# Designing a minibinder for S-adenosylmethionine decarboxylase proenzyme

The target is S-adenosylmethionine decarboxylase proenzyme from Paraglaciecola.

Target sequence: MQNNYTPGKHLLLDLYQARNLSDISSVEQALMEAASACDAIVLQKNFHSFGEEQGITGMLLLSESHISIHTWPESHFAAVDIFMCGNCDPNLALAPIKKHFCPERVDVREFDRGTLLKKPLQIDGSI

Starting binder sequence: GNYDIAEERAEELAREAIAEYEAESEEEDEFKIIIIRFERRGEYNVVATVYRNGKEIAVFYIDEDGNEVEQ

In silico complex, binder last:
């Protein structure tokens, strides 16, 4: 019997030689499509442009998770953070992110969150 | 520099696939390679996808030792 309770999976994506990094509407669309690919429910969105041809920072607040991004158009680089809870698989976001940002390389690091959480298997409140 | 045996192998396979297409075609095609490096639990793998004129023509899965594997 396996008792694997994990509240979430976290992906850190580093996008190299990426495009479409300075248009706030385009960046927002990319994250909205990423959330949709994961069947995630978007509660709020908050995006900020640091100026013409400059980077974007933004976040989608999801019902049980989030997606965030920071872009550096001058370096052709973006950092994306995807945290998903429940039965959502954040790896499904990779396709729309590849499509929107057209990178030459993506480094993906994946972490399980809460791996030490276990349900009590014996008497409650004892040894 | 920092480089990865699996990534080097993935690029090699991708470029060989492109060379095979170019040898069989007289048209000027646009090729793109997208490399994804995954790191999970201290292990990693690389996936290389080759596009010809925007259409996927090959995908290679490479384990951390540089061996081509199935998905």
């Amino acid at each position: 019997m396996q008792n694997n309770y994990t509240p979430g999976k976290h992906l850190l994506l580093d996008l190299y030689q990426a495009r479409n990094l300075s248009d706030i509407s385009s960046v927002e669309q990319a994250l909205m499509e990423a959330a949709s690919a994961c069947d995630a429910i978007v509660l709020q969105k908050n995006f900020h442009s640091f100026g013409e041809e400059q980077g974007i920072t933004g976040m989608l607040l999801l019902s049980e998770s989030h997606i965030s991004i920071h872009t550096w158009p001058e370096s052709h680089f973006a950092a994306v953070d995807i945290f998903m809870c429940g039965n959502c698989d954040p790896n499904l976001a990779l396709a729309p992110i590849k499509k929107h940002f057209c990178p030459e390389r993506v480094d993906v690091r994946e972490f399980d969150r809460g791996t030490l959480l276990k349900k009590p298997l014996q008497i409650d409140g004892s040894i | 520099g920092n480089y990865d045996i699996a990534e080097e192998r993935a690029e090699e396979l991708a470029r060989e696939a492109i060379a095979e297409y170019e040898a069989e075609s007289e048209e000027e095609d646009e090729f793109k390679i997208i490399i994804i490096r995954f790191e999970r639990r201290g292990e990693y793998n690389v996936v290389a996808t080759v596009y010809r004129n925007g259409k996927e023509i090959a995908v290679f899965y490479i384990d951390e030792d540089g061996n081509e594997v199935e998905q």

All structures and binding effects described here are model predictions, not experimental measurements.

## The binder's first strand and target E104 to E110

The first design introduces I35R into the starting binder, our initial template. Put simply, I35R is predicted to make the binder stick to the target less tightly. Position 35 lies in the binder's first strand, and with either residue its backbone hydrogen-bonds to the backbone of target E104 and V106. Farther along, however, binder E39 loses its backbone bond to target E110, and binder R41 loses its salt bridge to target D112. Isoleucine, branched at its β-carbon, favors an extended backbone and may help keep the whole strand aligned. The template keeps I35.

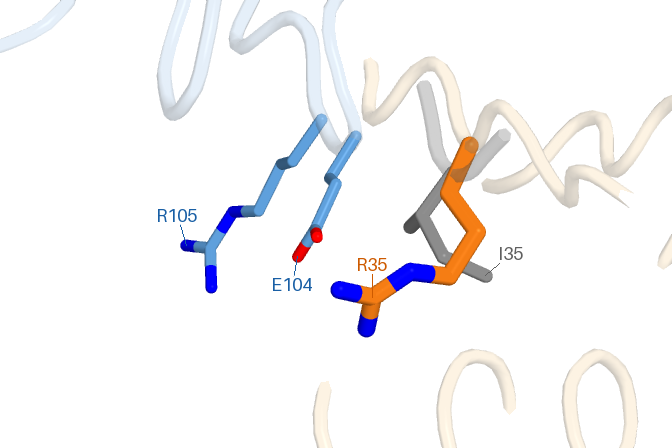
I35R beside target E104 and R105, with the old side chain in gray, the new one in orange and target residues in blue. The close-ups each come from a single predicted structure, whose polar contacts are dashed; the text goes by what most predictions agree on, which may be fewer bonds.

The I34L variant is built from the same template, and it is predicted to be the stronger binder. Binder I34, also in the first strand, rests against target K98. Leucine keeps that contact and reaches target P103 and E104 as well. The two side chains are equal in size, so the gain probably comes from shape: leucine branches farther from the backbone and seems to fit this surface better. This design becomes the template.

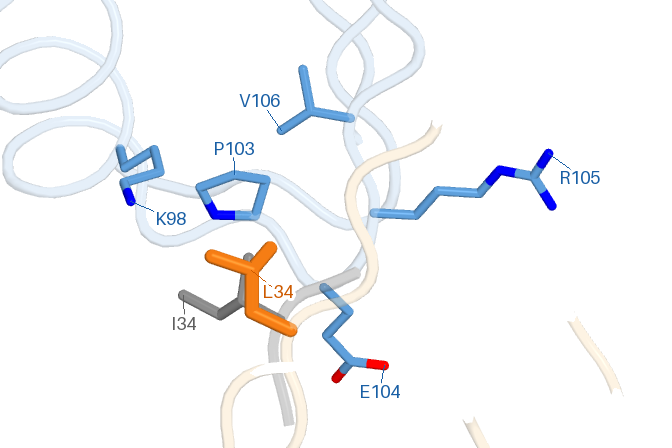
I34L with target K98 and P103 to V106.

Next, I35Q+E39R probably impairs binding, and by a large computed margin. Both first-strand positions keep their backbone bonds. Binder Q35 adds a hydrogen bond to target R105 and binder R39 lies against target R109, while binder E7 loses its salt bridge to target R105. Placing arginine beside arginine may be costly, as may giving up I35, but this pair cannot separate the two. Neither mutation is kept.

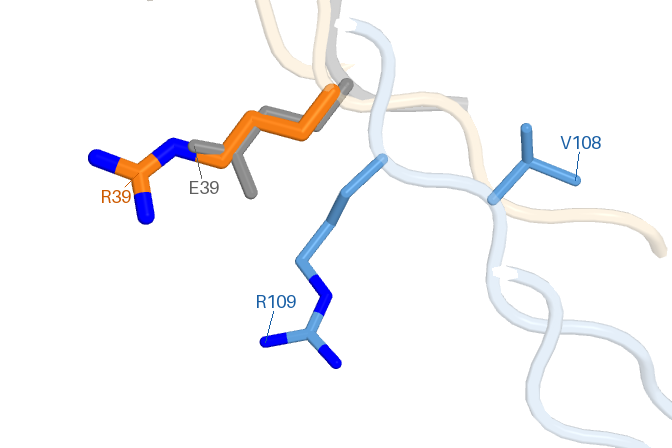
E39R beside target V108 and R109.

For L34N, the predicted effect on binding is unfavorable. Binder L34 packs against target K98, P103 and E104, whereas asparagine hydrogen-bonds to K98 and to the backbone of P103. Polar groups must shed water to bond with each other, so these bonds may return less than the lost packing provided. L34 stays.

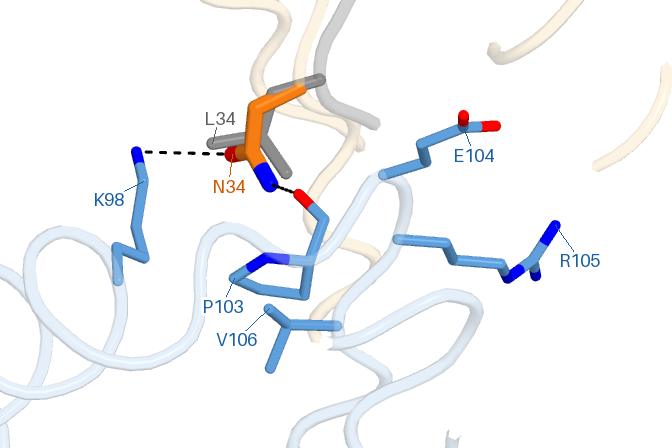
L34N with target K98 and P103 to V106.

## The first strand, its loop and the target surface out to D112

With R41N, the binder is expected to stick to the target about as tightly as before. Binder R41, in the loop after the first strand, forms a salt bridge with target D112. The shorter, neutral asparagine only grazes target E110 and D112. This suggests that the bridge contributes little by itself, and that its loss is unlikely to explain the I35R result alone. The template is unchanged.

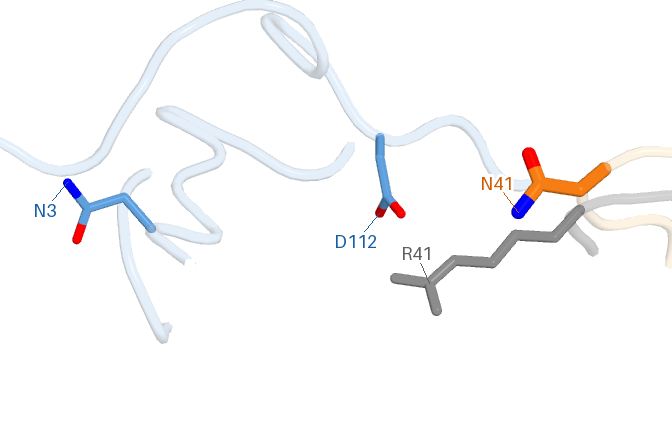
R41N with target N3 and D112.

Built from the template, the L34Q+R40P variant is modelled as much the weaker binder. Binder Q34 still touches target K98 and bonds to the backbone of target P103, but lacks leucine's broader packing. At the end of the first strand, binder P40 stays against target E110, without arginine's salt bridge to it or hydrogen bond to target N91. Proline also has no backbone NH and tends to distort strands. Either mutation could be responsible, and both are dropped.

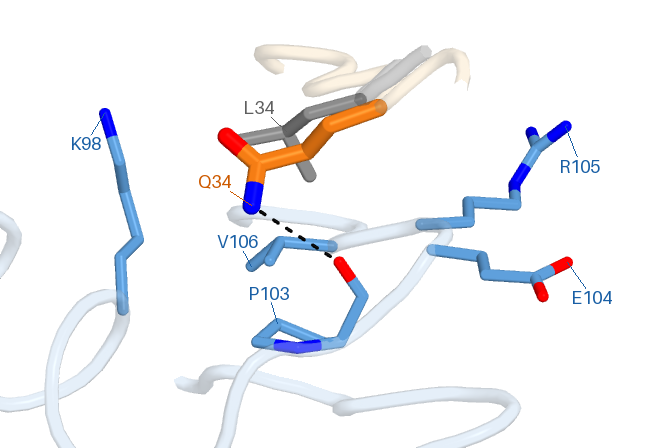
L34Q with target K98 and P103 to V106.

I36H+E39H is predicted to impair binding severely. In the template's first strand, I36 packs against target V106, and E39 pairs with the backbone of target V108 and E110. The mutant cannot be placed reliably on the target, so there are no new contacts to interpret. One possibility is that a polar histidine ring sits poorly where isoleucine meets the target's valine. The template stays as it is.

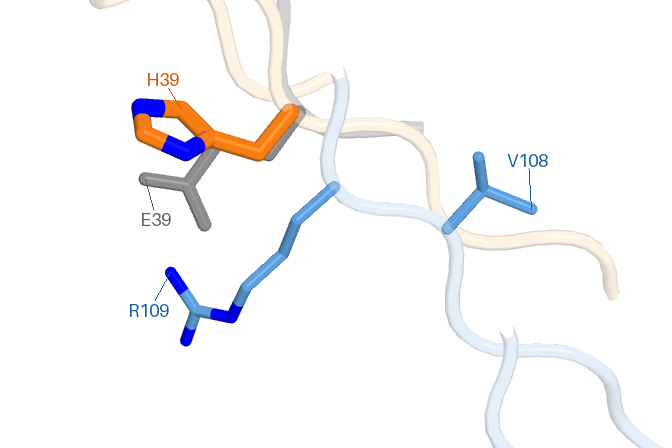
E39H, from the I36H+E39H design, with target V108 and R109.

E39H alone has essentially no computed effect on binding. Binder H39 keeps the backbone bond to target V108, loses the one to E110, hydrogen-bonds to target D107 and lies against D107 and R109. Binder R40 no longer packs against target E110, and binder R41 loses its bridge to target D112, so gains and losses may cancel. Because histidine is tolerated here, the previous loss points to I36H, alone or in combination with E39H. The template retains E39.

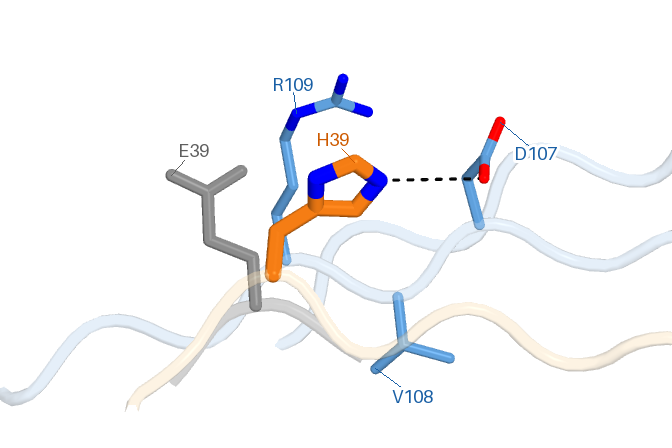
E39H with target D107, V108 and R109.

## Around target N91, K98 and V108

Put simply, E27P+F38R+T49E makes the binder stick more tightly in the prediction. Binder F38, in the first strand, has hydrophobic contacts with target L94 and V108. Arginine gives up L94 but stays against V108 and hydrogen-bonds to target N91, so its long stem and polar tip may suit this mixed surface. In the second strand, binder E49 forms a salt bridge with target K98, where threonine had no lasting contact. Binder loop position 27 has no steady contact before or after, and binder R40 gains a bridge to target D112. No single mutation can take the credit, and all three enter the template.

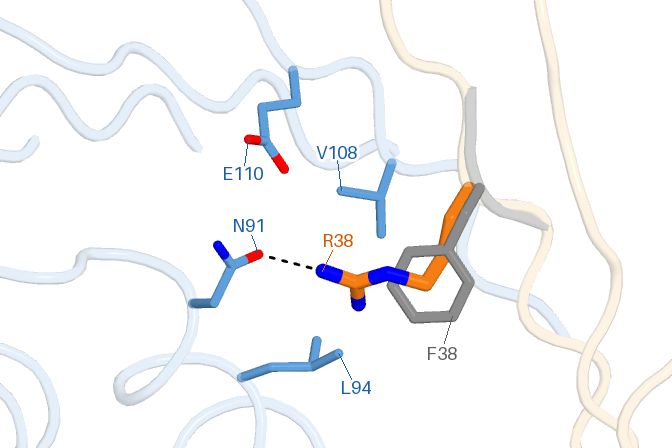
F38R among target N91, L94, V108 and E110.

The I33R+R38F variant, made from this new template, is predicted to be a far weaker binder. It also sits differently on the target. Binder I33 only brushes target E104, but R33 lies against target F111. Binder F38 makes a backbone bond to target V106 in place of arginine's contacts with N91 and V108. Earlier templates hold the usual strand pairing with F38, so I33R may drive the shift, although it is not tested alone. Neither mutation is kept.

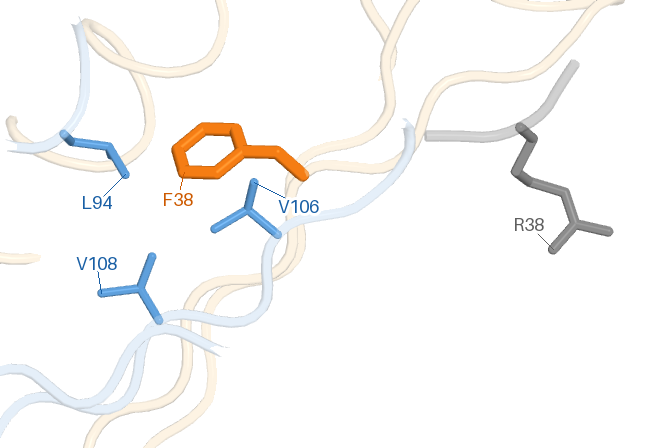
R38F with target L94, V106 and V108, the old binder superimposed on the new pose.

R37L+R41Q+E49I probably impairs binding, with a large predicted loss. In the template, R37 pairs with the backbone of target V106 and V108 and lies near the like charge of target R105. Binder R41 and E49 bridge to target D112 and K98, respectively. No dependable complex emerges for the mutant, so contacts cannot explain the result. Whatever relief comes from removing the charge near R105 does not rescue this design, and it is set aside.

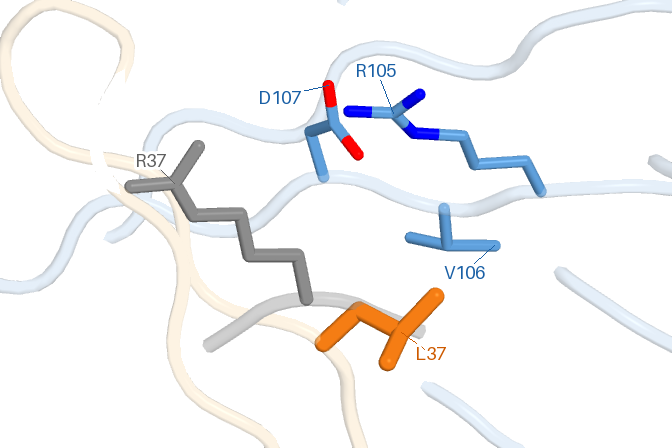
R37L with target R105, V106 and D107.

For I33K+I35E+E39F, all in the first strand, the modelled effect is strongly unfavorable. Binder K33, like isoleucine, hardly meets target E104. Binder E35 gains a salt bridge to target R105, binder F39 rests on target R109, and both keep their backbone bonds. Elsewhere, binder R37 gains a bridge to target D107 and binder R40 loses its bridge to D112. Binder K32 loses its bond to the backbone of target P103 and approaches the like charge of target R19. These mixed changes do not explain so large a drop, though this is again a design without I35. The template is unchanged.

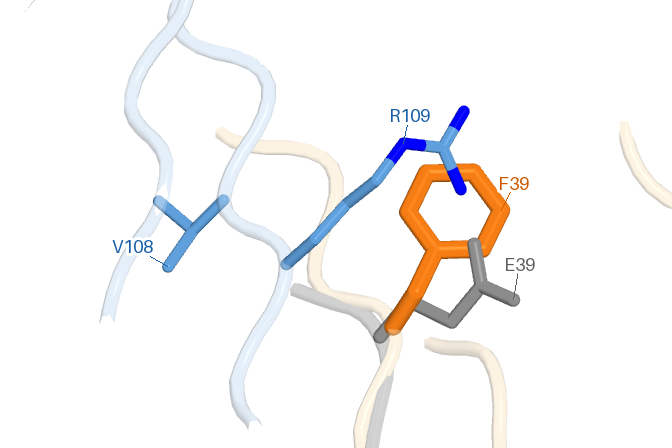
E39F beside target V108 and R109.

L34I+R38G is expected to make the binder stick much less tightly. In this template, L34 covers target K98, P103, E104 and R105, while isoleucine reaches only K98. Binder G38 has no side chain to bond with target N91 and scarcely contacts V108. The reduced packing at 34 agrees with the earlier I34L result, and glycine's flexibility may also loosen the strand. New contacts from binder K32 to target C102 and from binder R37 to target D107 do not make up the difference. L34 and R38 remain.

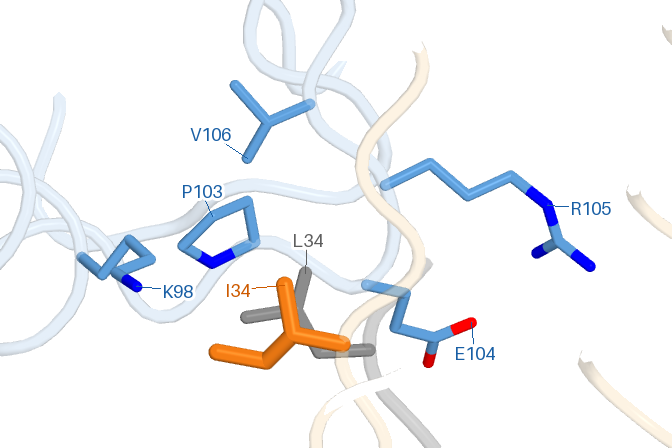
L34I with target K98 and P103 to V106.

## The interface flanks and the supporting fold

The R40H+E49A variant is predicted to be neither a stronger nor a weaker binder than the template. Binder H40 stays against target E110, trading arginine's salt bridges with E110 and D112 for a hydrogen bond to D112. Binder A49 loses the bridge to target K98. Meanwhile, binder E11 and I35 gain contacts with target R105, and binder R37 with target D107. The lost bridges appear dispensable or replaceable, which cautions against crediting the earlier gain to T49E. The template keeps R40 and E49.

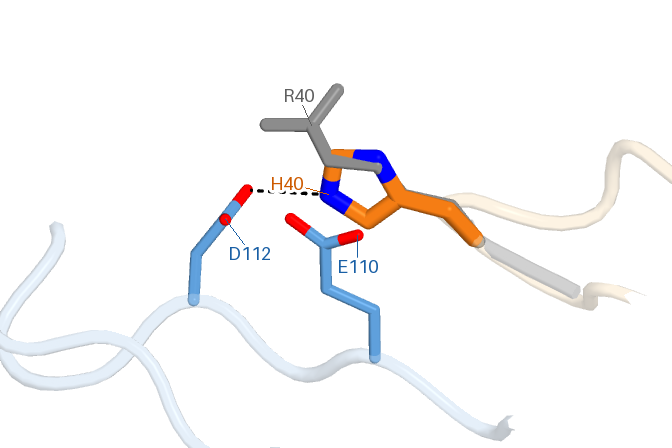
R40H with target E110 and D112.

R37F+R38L+Y51Q is computed to impair binding greatly. Binder F37 keeps its backbone bonds and leans on target D107. Binder L38 still meets target V108 but cannot hydrogen-bond to N91, and second-strand Q51 loses tyrosine's slight contact with target K98. Binder K32 also loses its bonds to the backbone of target C102 and P103, and binder E39 its backbone bond to E110. The pairing may be fraying at both ends, though no single mutation can be blamed. None is carried forward.

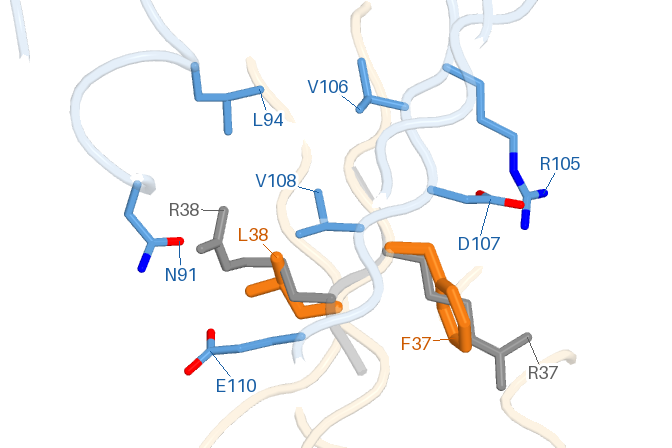
R37F and R38L with target N91, L94, R105 to V108 and E110.

For I62A, the predicted effect on binding is unfavorable. Position 62 lies in the binder's third strand, and neither residue there has a steady target contact. Elsewhere, binder E11 and I35 gain contacts with target R105, while binder R40 loses its bridge to target D112. These shifts offer no clear explanation. Shrinking a large hydrophobic side chain may instead weaken the fold that supports the binding strand. I62 stays.

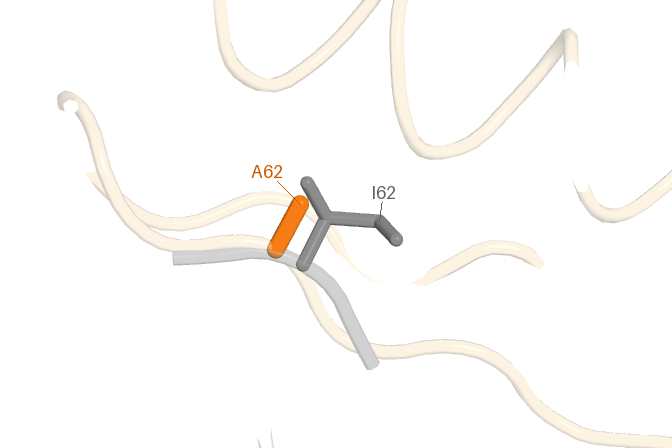
I62A, with no target residue near enough to be drawn.

E7Q+V59A is predicted to make the binder stick to the target more tightly. Binder E7, in the first helix, has a salt bridge to target R105 that glutamine does not replace. Third-strand position 59 has no steady target contact with either residue. Binder I35 and R37 now pack against target R105, while binder K32 loses its bonds to target C102 and P103, and binder R40 its bridge to D112. Releasing R105 may let it settle against the first strand, or V59A may adjust the fold, but the contacts do not decide the matter. Both mutations are kept.

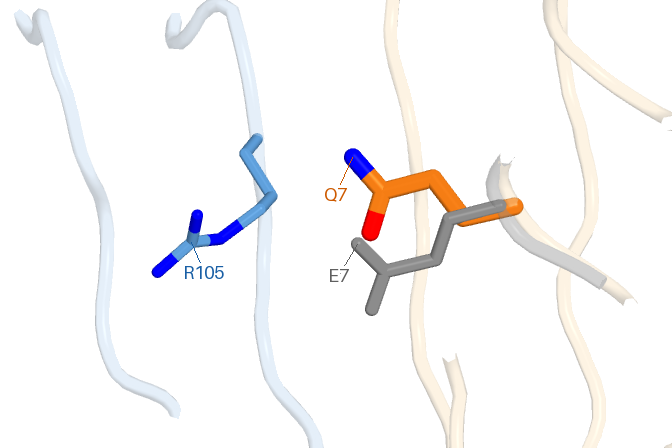
E7Q with target R105.

## The whole interface

The best design is E7Q+E27P+I34L+F38R+T49E+V59A. It is predicted to bind far better than the starting binder, and its interface is modelled with confidence.

Final binder sequence: GNYDIAQERAEELAREAIAEYEAESEPEDEFKILIIRRERRGEYNVVAEVYRNGKEIAAFYIDEDGNEVEQ

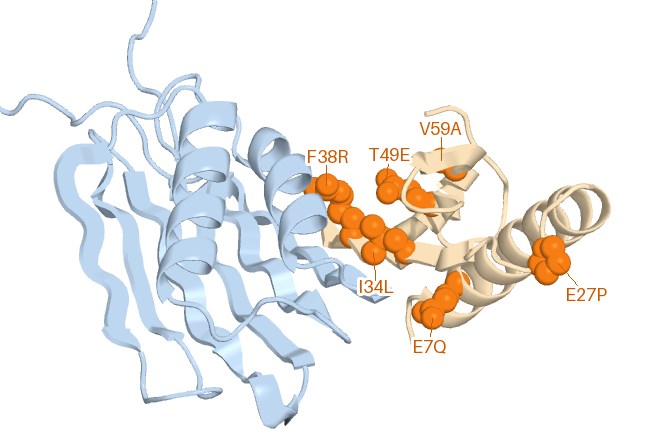
The final complex, with the target in pale blue, the binder in pale orange and side chains that differ from the start as orange spheres.

The predictions favor a binder strand whose positions 35, 37 and 39 pair with the backbone of target E104, V106, V108 and E110. The clearest side-chain preferences are leucine at binder 34, against target K98 and P103 to R105, and isoleucine at 35. Less direct evidence supports a hydrophobic residue at binder 36, facing target V106, and arginine at 38, which combines packing on target V108 with polar contacts to N91 and E110.

Salt bridges from binder 40, 41 and 49 appear more negotiable, and position 39 accepts histidine as well as glutamate. The predictions disfavor polar replacements at binder 34 and 35, and trimming I62 in the supporting fold. Histidine at 36, hydrophobic residues at 37, glycine at 38 and proline at 40 are also best avoided, although each appears only alongside other mutations. Overall, a well-packed, well-supported strand seems to matter more to predicted binding than added hydrogen bonds or salt bridges.